Antibody mutations against CsoS1C

The target is carboxysome shell protein CsoS1C: MSTEYGIALGMIETRGLVPAIEAADAMTKAAEVRLVSREFVGGGYVTVLVRGETGAVNAAVRAGADACERVGDGLVAAHIIARPHKEVEPVLALGNSSPDRS

The starting antibody Fv, numbered sequentially along each chain (H: heavy, L: light; target residues unprefixed): VH: EVKLEESGGGLVQPGGSMKLSCVASGFDSSYYRMNWVRQSPEKGLEWVAEISIFSPSAVTYYAESVKGRFTISSDKSKRSVYLQMNNLRAEDTGIYFCSLTVKLRGYWGQGTLVTVSS VL: QAVVTQESALTTSPGETVTLTCRSSTGAITESNQANWVQEKPDHLFTGLIGGTTKRNPGVPARFSGSLIGDKAALTITGAQTDDEAIYFCALSGPKGTVFGGGTKLTVL

Co-folded model of the target and the binder:
């Protein structure tokens, strides 16, 4: 049972590690989602990724975004892809280490 | 300064339809929520619907009493939110407020009256 | 569905400190519940005071503060003024929507 739960993908980009930890904690407490990655991007940005059923991912991303807002000015972006295309899945595994934008 | 202005309320017969609009200005954020909340003497303040805006995504939520009849939508370029109300009932009568949550702070409009009556 | 309970009415005097409370039927209110406080004045004039349990809106006087006290959310007015006479609503925002309390009528005499 090492495959992903559900097909939806939730992503939160933060300014700093502390908001990222708060977001990850809030997301996993709010819904049945699996935290699949925390990617460190140059310049102190961190991206948190979760997978699960669409409704669960929606609830998780909302909770995570709010948690970032509670911790300084920590939220940069939040995104939801309800059904990533099958051919995108291998790229998502690579994209979890998103290239530095510096 | 954040400003909200609702419009579109009025008198409508049971079973009818109506569309409310809300324009929000004076904020700059990629993440915000817009809500419709209604007030009536019988029920006080009652949350109706939310649209959570994650640029470029959006997620909607509805109170059980309005699911299947009401649709919340947005036009992000205009900072506008809409509430399409179908199959209206007498219990939908009330003052409908648009509220914005941004940076955890809530802002309210002045409301628009919806009366559902024969 | 959650029920949010507030005092129905409170009376205070100018210069006094008064605390309004907000309780959830589903358990203790925590930071994740995002308690919000809204003031209603005649005629249906709503002003947001506190969001995210503790975050004061811009322009809201410093005498208004939000906190958690035990299992409840609280709005404290330090040094009440006569124009603070209003109805104060607590709202709890969560992943499935927002629940409003019945409101507390504050009288300042």
């Amino acid at each position: 049972m090492s495959t992903e739960y559900g097909i939806a993908l939730g992503m939160i980009e933060t300014r700093g590690l502390v908001p990222a930890i708060e977001a990850a904690d809030a997301m996993t407490k709010a819904a049945e989602v699996r935290l699949v990655s925390r990617e460190f991007v140059g310049g102190g940005y961190v991206t948190v990724l979760v997978r699960g059923e669409t409704g669960a991912v929606n609830a998780a991303v909302r909770a995570g975004a709010d948690a970032c807002e509670r911790v300084g000015d920590g939220l940069v972006a939040a995104h939801i892809i309800a059904r990533p295309h099958k051919e995108v899945e291998p790229v998502l595994a690579l994209g979890n280490s998103s290239p530095d934008r510096s | 300064e954040v400003k909200l202005e609702e419009s579109g309320g009025g008198l409508v017969q049971p079973g009818g339809s109506m569309k409310l609009s809300c324009v929000a200005s004076g904020f700059d954020s990629s993440y915000y929520r817009m809500n419709w909340v209604r007030q009536s003497p019988e029920k006080g303040l009652e949350w109706v619907a939310e649209i959570s805006i994650f640029s470029p995504s959006a997620v909607t939520y509805y109170a059980e009493s309005v699911k299947g009849r009401f649709t919340i939508s947005s036009d992000k370029s205009k900072r506008s939110v809409y509430l399409q109300m179908n199959n209206l009932r007498a219990e939908d009568t009330g003052i409908y407020f648009c509220s914005l949550t941004v940076k955890l702070r809530g802002y309210w409009g002045q409301g628009t009256l919806v009366t559902v009556s024969s | 569905q959650a029920v949010v309970t507030q005092e129905s009415a409170l009376t205070t005097s100018p210069g006094e400190t008064v605390t309004l409370t907000c309780r959830s039927s589903t358990g203790a209110i925590t930071e994740s519940n995002q308690a919000n406080w809204v003031q209603e004045k005649p005629d249906h004039l709503f002003t947001g005071l506190i969001g995210g349990t503790t975050k004061r809106n811009p322009g809201v006087p410093a005498r208004f503060s939000g906190s958690l006290i035990g299992d409840k959310a609280a709005l404290t007015i330090t040094g009440a003024q006569t124009d603070d006479e209003a109805i104060y609503f607590c709202a709890l925002s969560g992943p499935k929507g927002t629940v409003f309390g019945g409101g507390t009528k504050l009288t300042v005499l």

All structures and binding effects here are model predictions, not experimental findings.

1. What happens with asparagine in place of L:Gln34 and threonine in place of L:Pro95? Prediction: the mutant ranks higher and becomes the parent sequence. The shorter amide of L:Asn34 keeps the hydrogen bond to Asp66 and adds one to Arg70, which L:Glu31 now also contacts. L:Thr95 rests against Ala59, as proline does. Engaging Arg70 may explain the gain, though neither mutation is tested alone.

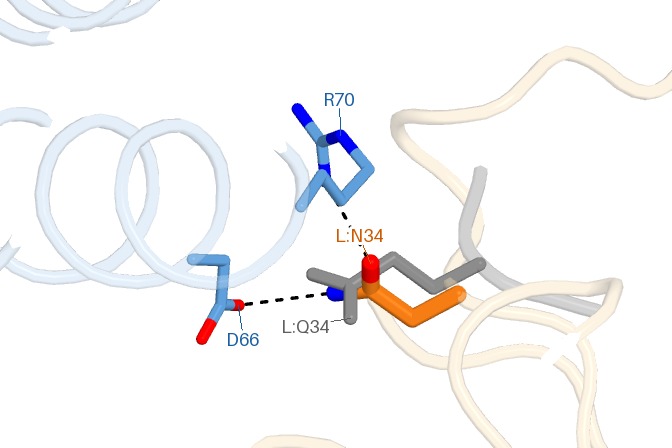
Asparagine (orange, new) in place of L:Gln34 (gray, old), with target residues Asp66 and Arg70 (blue). These views use one predicted model apiece and draw its polar contacts as dashes; the text follows the consensus of the predictions, so the two can differ.

2. What about glycine in place of both H:Arg33 and H:Leu104? Prediction: the mutant comes out far behind and is dropped. In the parent sequence, H:Arg33 forms a salt bridge with Asp66, and H:Leu104 lies against Asp66, Glu69 and Arg70. The mutant cannot be placed reliably on the target, so blaming the loss of these contacts is an inference.

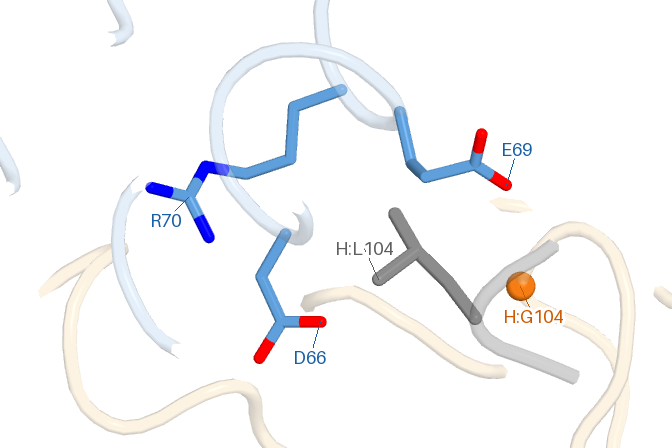
Glycine in place of H:Leu104, overlaid on the parent pose, with Asp66, Glu69 and Arg70.

3. How do valine in place of H:Ser30 and threonine in place of H:Ser52 fare? Prediction: the pair ranks higher and is carried forward. Like the serines, H:Val30 only grazes Val76 and Ala77, and H:Thr52 only grazes Arg62. The benefit may be indirect, since H:Tyr31 gains a hydrogen bond to the Arg62 backbone and packing against Asp66.

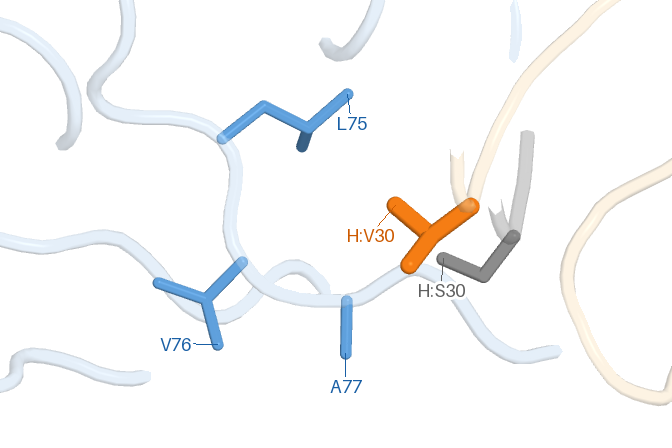
Valine in place of H:Ser30, with Leu75, Val76 and Ala77.

4. What follows from aspartate in place of H:Leu104 and leucine in place of L:Ser32? Prediction: the mutant ranks lower, and the parent sequence stands. H:Asp104 forms a salt bridge with Arg70 but sits near the negative Asp66 and gives up leucine's packing on Asp66 and Glu69. These costs may outweigh L:Leu32's new contacts with Ala26, Lys29 and Ala30, although either mutation could be responsible.

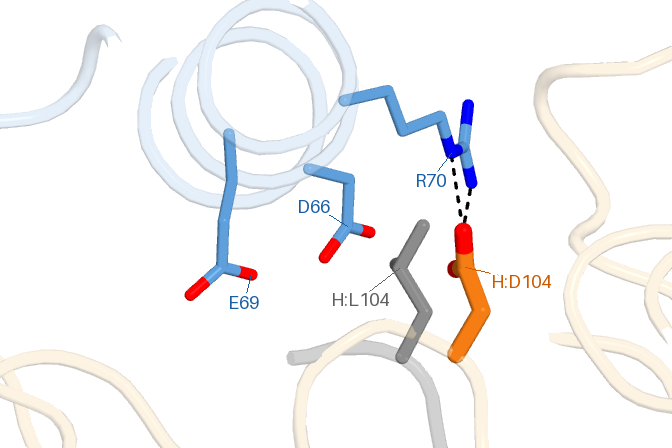
Aspartate in place of H:Leu104, with Asp66, Glu69 and Arg70.

5. And threonine in place of H:Ser57 with lysine in place of H:Leu104? Prediction: computed affinity is far lower, and neither is kept. H:Thr57 preserves the hydrogen bond to the Ile80 backbone. H:Lys104 bonds to the Asp66 backbone but brings positive charge near Arg70, while the H:Arg33 salt bridge disappears. This mixed-charge patch plausibly suits leucine because either charge meets a repelling neighbor.

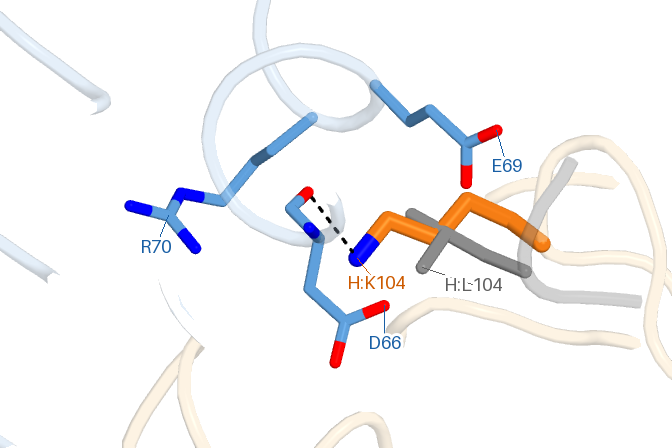
Lysine in place of H:Leu104, with Asp66, Glu69 and Arg70.

6. What does glycine in place of L:Asn34 do? Prediction: the mutant ranks lower, so asparagine stays. Glycine makes no lasting target contact, and the hydrogen bonds to Asp66 and Arg70 vanish. An amide both donates and accepts hydrogen bonds, which probably suits this acidic and basic pair.

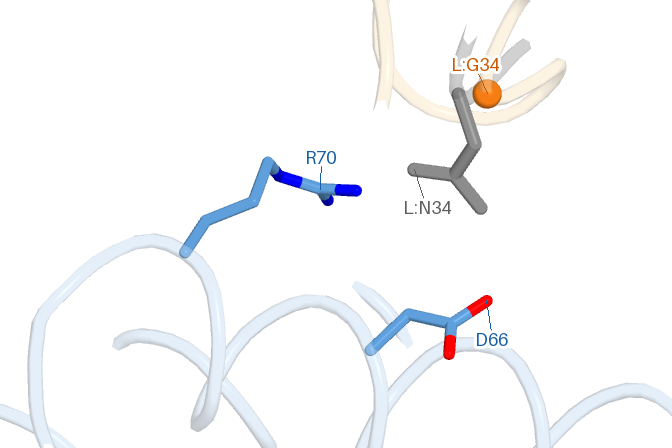
Glycine in place of L:Asn34, with Asp66 and Arg70.

7. How does the design respond to asparagine in place of H:Glu50 and tyrosine in place of H:Pro56? Prediction: the pair is expected to be neutral and is not adopted. The salt bridges from H:Glu50 to Arg62 and H:Arg33 to Asp66 are lost, while tyrosine, like proline, leans on His79. New hydrogen bonds from H:Ser55 to the Ala78 backbone and from the L:Lys96 backbone to Arg62 may compensate.

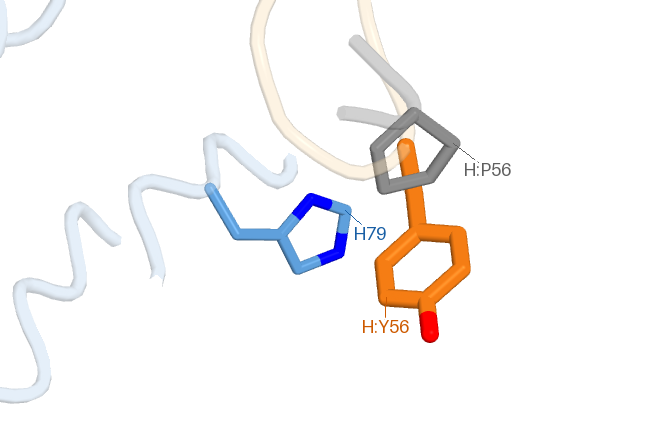
Tyrosine in place of H:Pro56, with His79.

8. What is the effect of isoleucine in place of H:Tyr31? Prediction: the mutant comes out behind, and tyrosine remains. Tyrosine spreads across Ala65, Asp66, Glu69 and Leu75 and hydrogen-bonds to Asp66 and the Arg62 backbone. Isoleucine reaches only Leu75 and Ala77, suggesting that the ring and hydroxyl are what engage the target's helix.

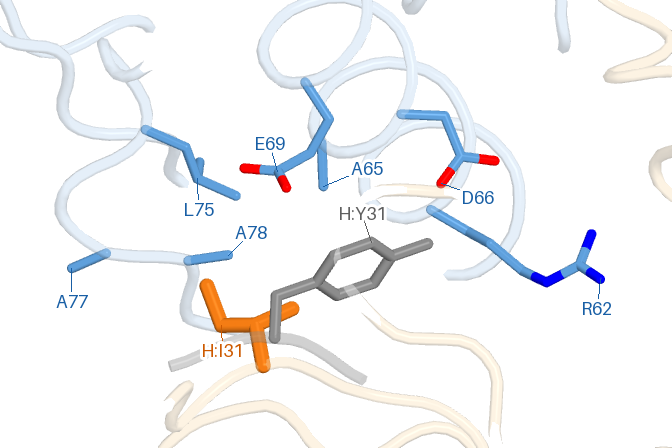
Isoleucine in place of H:Tyr31, with Arg62, Ala65, Asp66, Glu69, Leu75, Ala77 and Ala78.

9. What about leucine in place of H:Phe54 and tyrosine in place of H:Ser57? Prediction: the pair is expected to be deleterious and is set aside. Leucine retains phenylalanine's contacts with Val61 and Ile80 but loses Arg62 and Ala78. H:Tyr57 trades a hydrogen bond to the Ile80 backbone for packing against that residue. Either loss could matter.

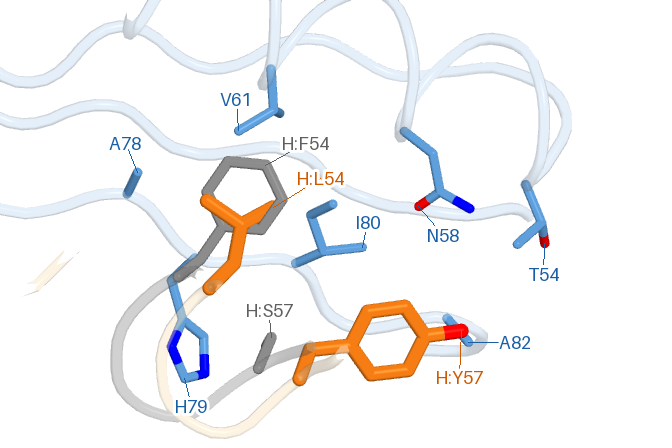
Leucine in place of H:Phe54 and tyrosine in place of H:Ser57, with target residues including Val61, Ala78 and Ile80.

10. What happens with serine back in place of H:Thr52? Prediction: the mutant ranks about level, and the parent sequence keeps threonine. Both side chains merely brush Arg62. This points to H:Val30 as the useful mutation in mutant 3. H:Tyr31 also loses its bond to the Arg62 backbone, so that bond seems dispensable.

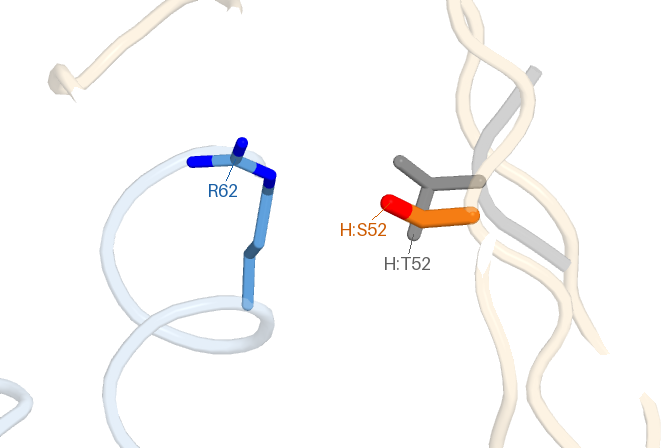
Serine in place of H:Thr52, with Arg62.

11. How do tryptophan in place of H:Leu104 and isoleucine in place of L:Thr95 fare? Prediction: the mutant ranks far lower and is discarded. Tryptophan touches the same three residues as leucine, but L:Glu31 and L:Asn34 lose their hydrogen bonds to Arg70, perhaps through crowding by the large ring. L:Ile95 hardly reaches Ala59 or Arg62, both contacted by L:Thr95, and may share the blame.

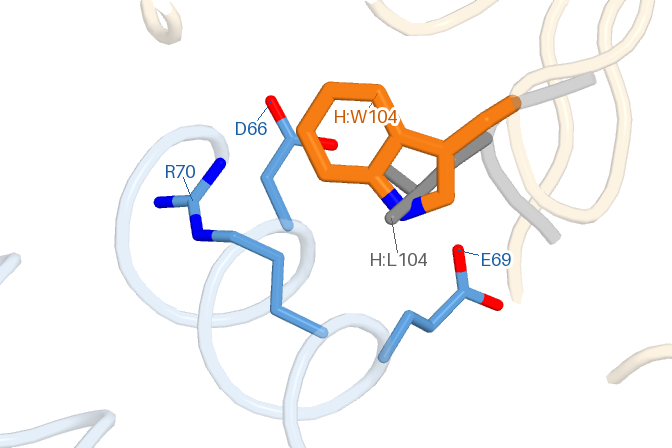
Tryptophan in place of H:Leu104, with Asp66, Glu69 and Arg70.

12. What does asparagine in place of H:Pro56 do? Prediction: the mutant comes out ahead and becomes the parent sequence. Asparagine keeps the His79 contact and adds a hydrogen bond to the Ile80 backbone, which proline cannot donate. H:Ser55 gains a bond to the Ala78 backbone and contact with His79, and H:Val30 settles against Leu75. The heavy-chain loop appears to fit the target's strand more closely.

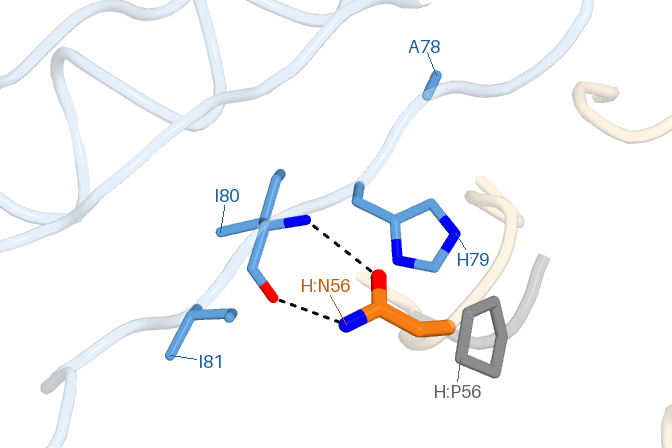
Asparagine in place of H:Pro56, with Ala78, His79, Ile80 and Ile81.

13. And arginine in place of H:Ser55 with tyrosine in place of L:Ser93? Prediction: computed affinity is lower, so both serines stay. H:Arg55 loses two hydrogen bonds to the Ala78 backbone and the His79 contact, suggesting that a small polar residue fits better beside the strand. L:Tyr93 lacks even serine's faint contact with Arg62, and its share is unresolved.

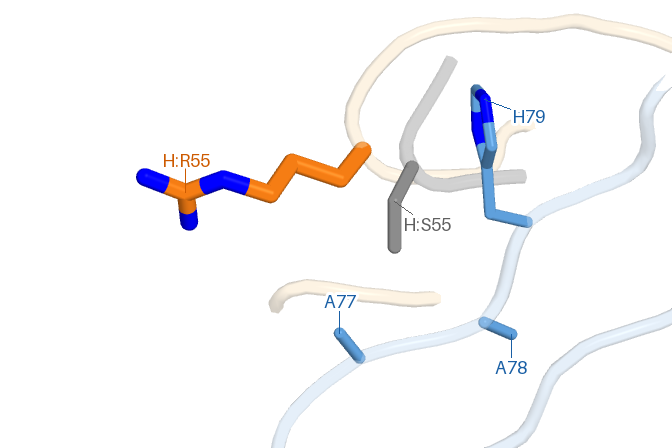
Arginine in place of H:Ser55, with Ala77, Ala78 and His79.

14. What comes of glycine in place of L:Ser32? Prediction: the mutation is expected to be harmless, but it is not adopted. Both residues only skim Arg70, so the hydroxyl probably contributes little.

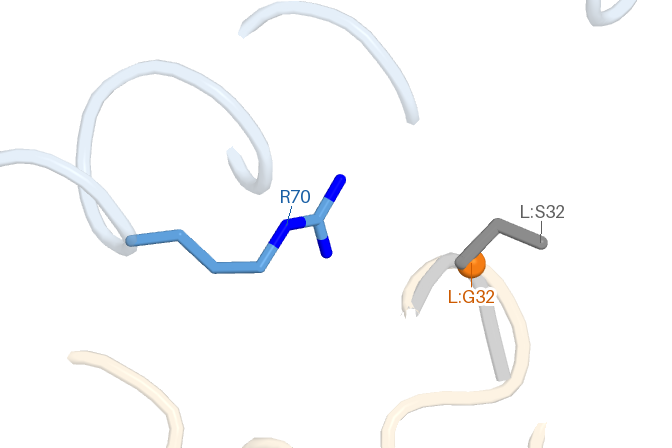
Glycine in place of L:Ser32, with Arg70.

15. What about serine in place of H:Val30 and isoleucine in place of L:Thr95? Prediction: the pair is expected to be harmful, leaving the parent sequence unchanged. Serine gives up valine's nonpolar contact with Leu75. L:Ile95 bonds to Arg62 through its backbone but no longer rests against Ala59. Lost packing at either site could account for the result.

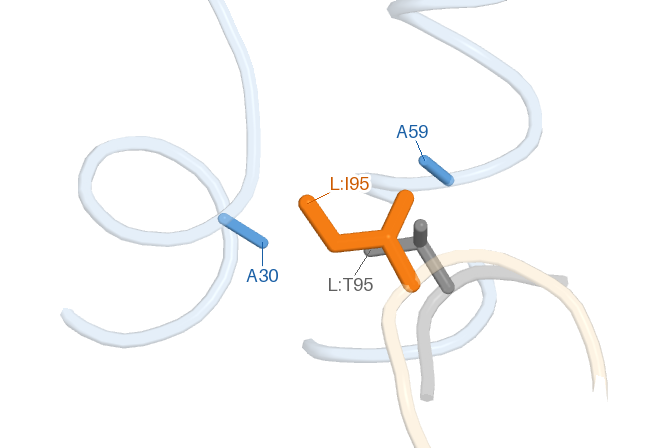
Isoleucine in place of L:Thr95, with Ala30 and Ala59.

16. What happens with aspartate in place of H:Arg33 and leucine in place of H:Asn56? Prediction: the mutant comes out behind and is not kept. Aspartate turns a like-charge encounter with Arg62 into a salt bridge but forfeits the one with Asp66. Leucine still touches His79, yet its side chain cannot bond to the Ile80 backbone. Together, the losses apparently exceed the gain.

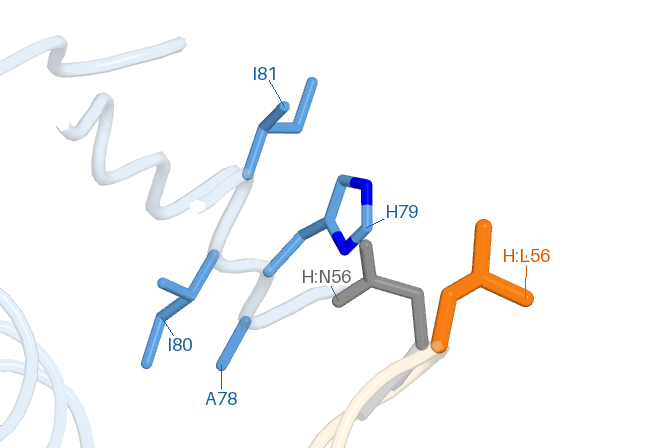
Leucine in place of H:Asn56, with Ala78, His79, Ile80 and Ile81.

17. How does methionine in place of H:Glu50 fare? Prediction: it ranks lower, and glutamate is retained. Uncharged methionine loses the salt bridge to Arg62 and finds no stable contact. The bridge probably helps, with its loss in mutant 7 perhaps offset by new hydrogen bonds that are absent here.

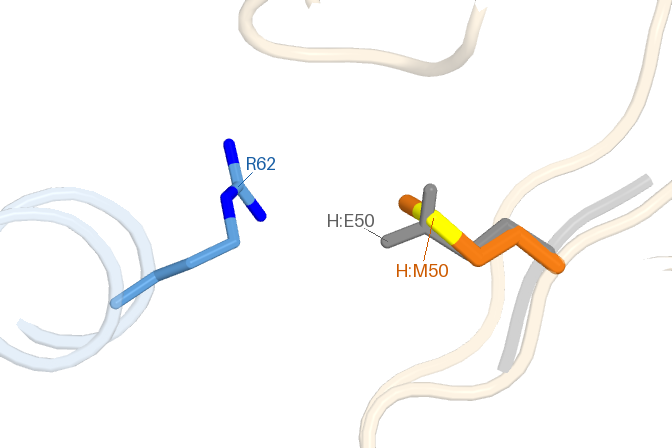
Methionine in place of H:Glu50, with Arg62.

The best design is mutant 12, which ranks far higher than the start in the prediction. It carries valine in place of H:Ser30, threonine in place of H:Ser52, asparagine in place of H:Pro56, asparagine in place of L:Gln34 and threonine in place of L:Pro95.

Its sequence is: VH: EVKLEESGGGLVQPGGSMKLSCVASGFDSVYYRMNWVRQSPEKGLEWVAEITIFSNSAVTYYAESVKGRFTISSDKSKRSVYLQMNNLRAEDTGIYFCSLTVKLRGYWGQGTLVTVSS VL: QAVVTQESALTTSPGETVTLTCRSSTGAITESNNANWVQEKPDHLFTGLIGGTTKRNPGVPARFSGSLIGDKAALTITGAQTDDEAIYFCALSGTKGTVFGGGTKLTVL

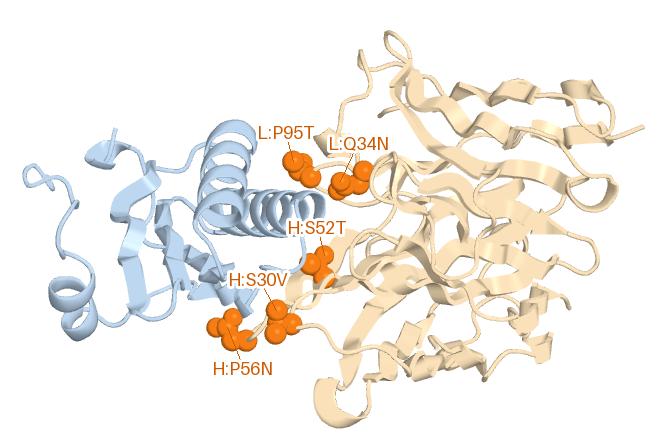
The final complex, with the target pale blue, the antibody pale orange and side chains that differ from the start as orange spheres.

Along the target's charged helix, the predictions favor a tyrosine ring at H:31, a medium-sized nonpolar leucine at H:104 and a short amide at L:34 that bonds to both Asp66 and Arg70. They also favor an acid at H:50 facing Arg62 and, on evidence from paired mutations only, arginine at H:33 facing Asp66 and threonine at L:95 beside Ala59.

Along the neighboring strand, they favor small polar side chains that bond to the target's backbone: asparagine at H:56 and probably serine at H:55. Nonpolar packing appears to complete the fit, with valine at H:30 against Leu75 and phenylalanine at H:54 across Val61, Arg62, Ala78 and Ile80. H:52 and L:32 tolerate the small substitutions tested alone.

The predictions argue against removing the H:31 ring, the L:34 amide or, without compensation, the H:50 charge. Less certainly, since each comes with a second mutation, they discourage glycine, a charge or a bulky ring at H:104, arginine at H:55 and isoleucine at L:95.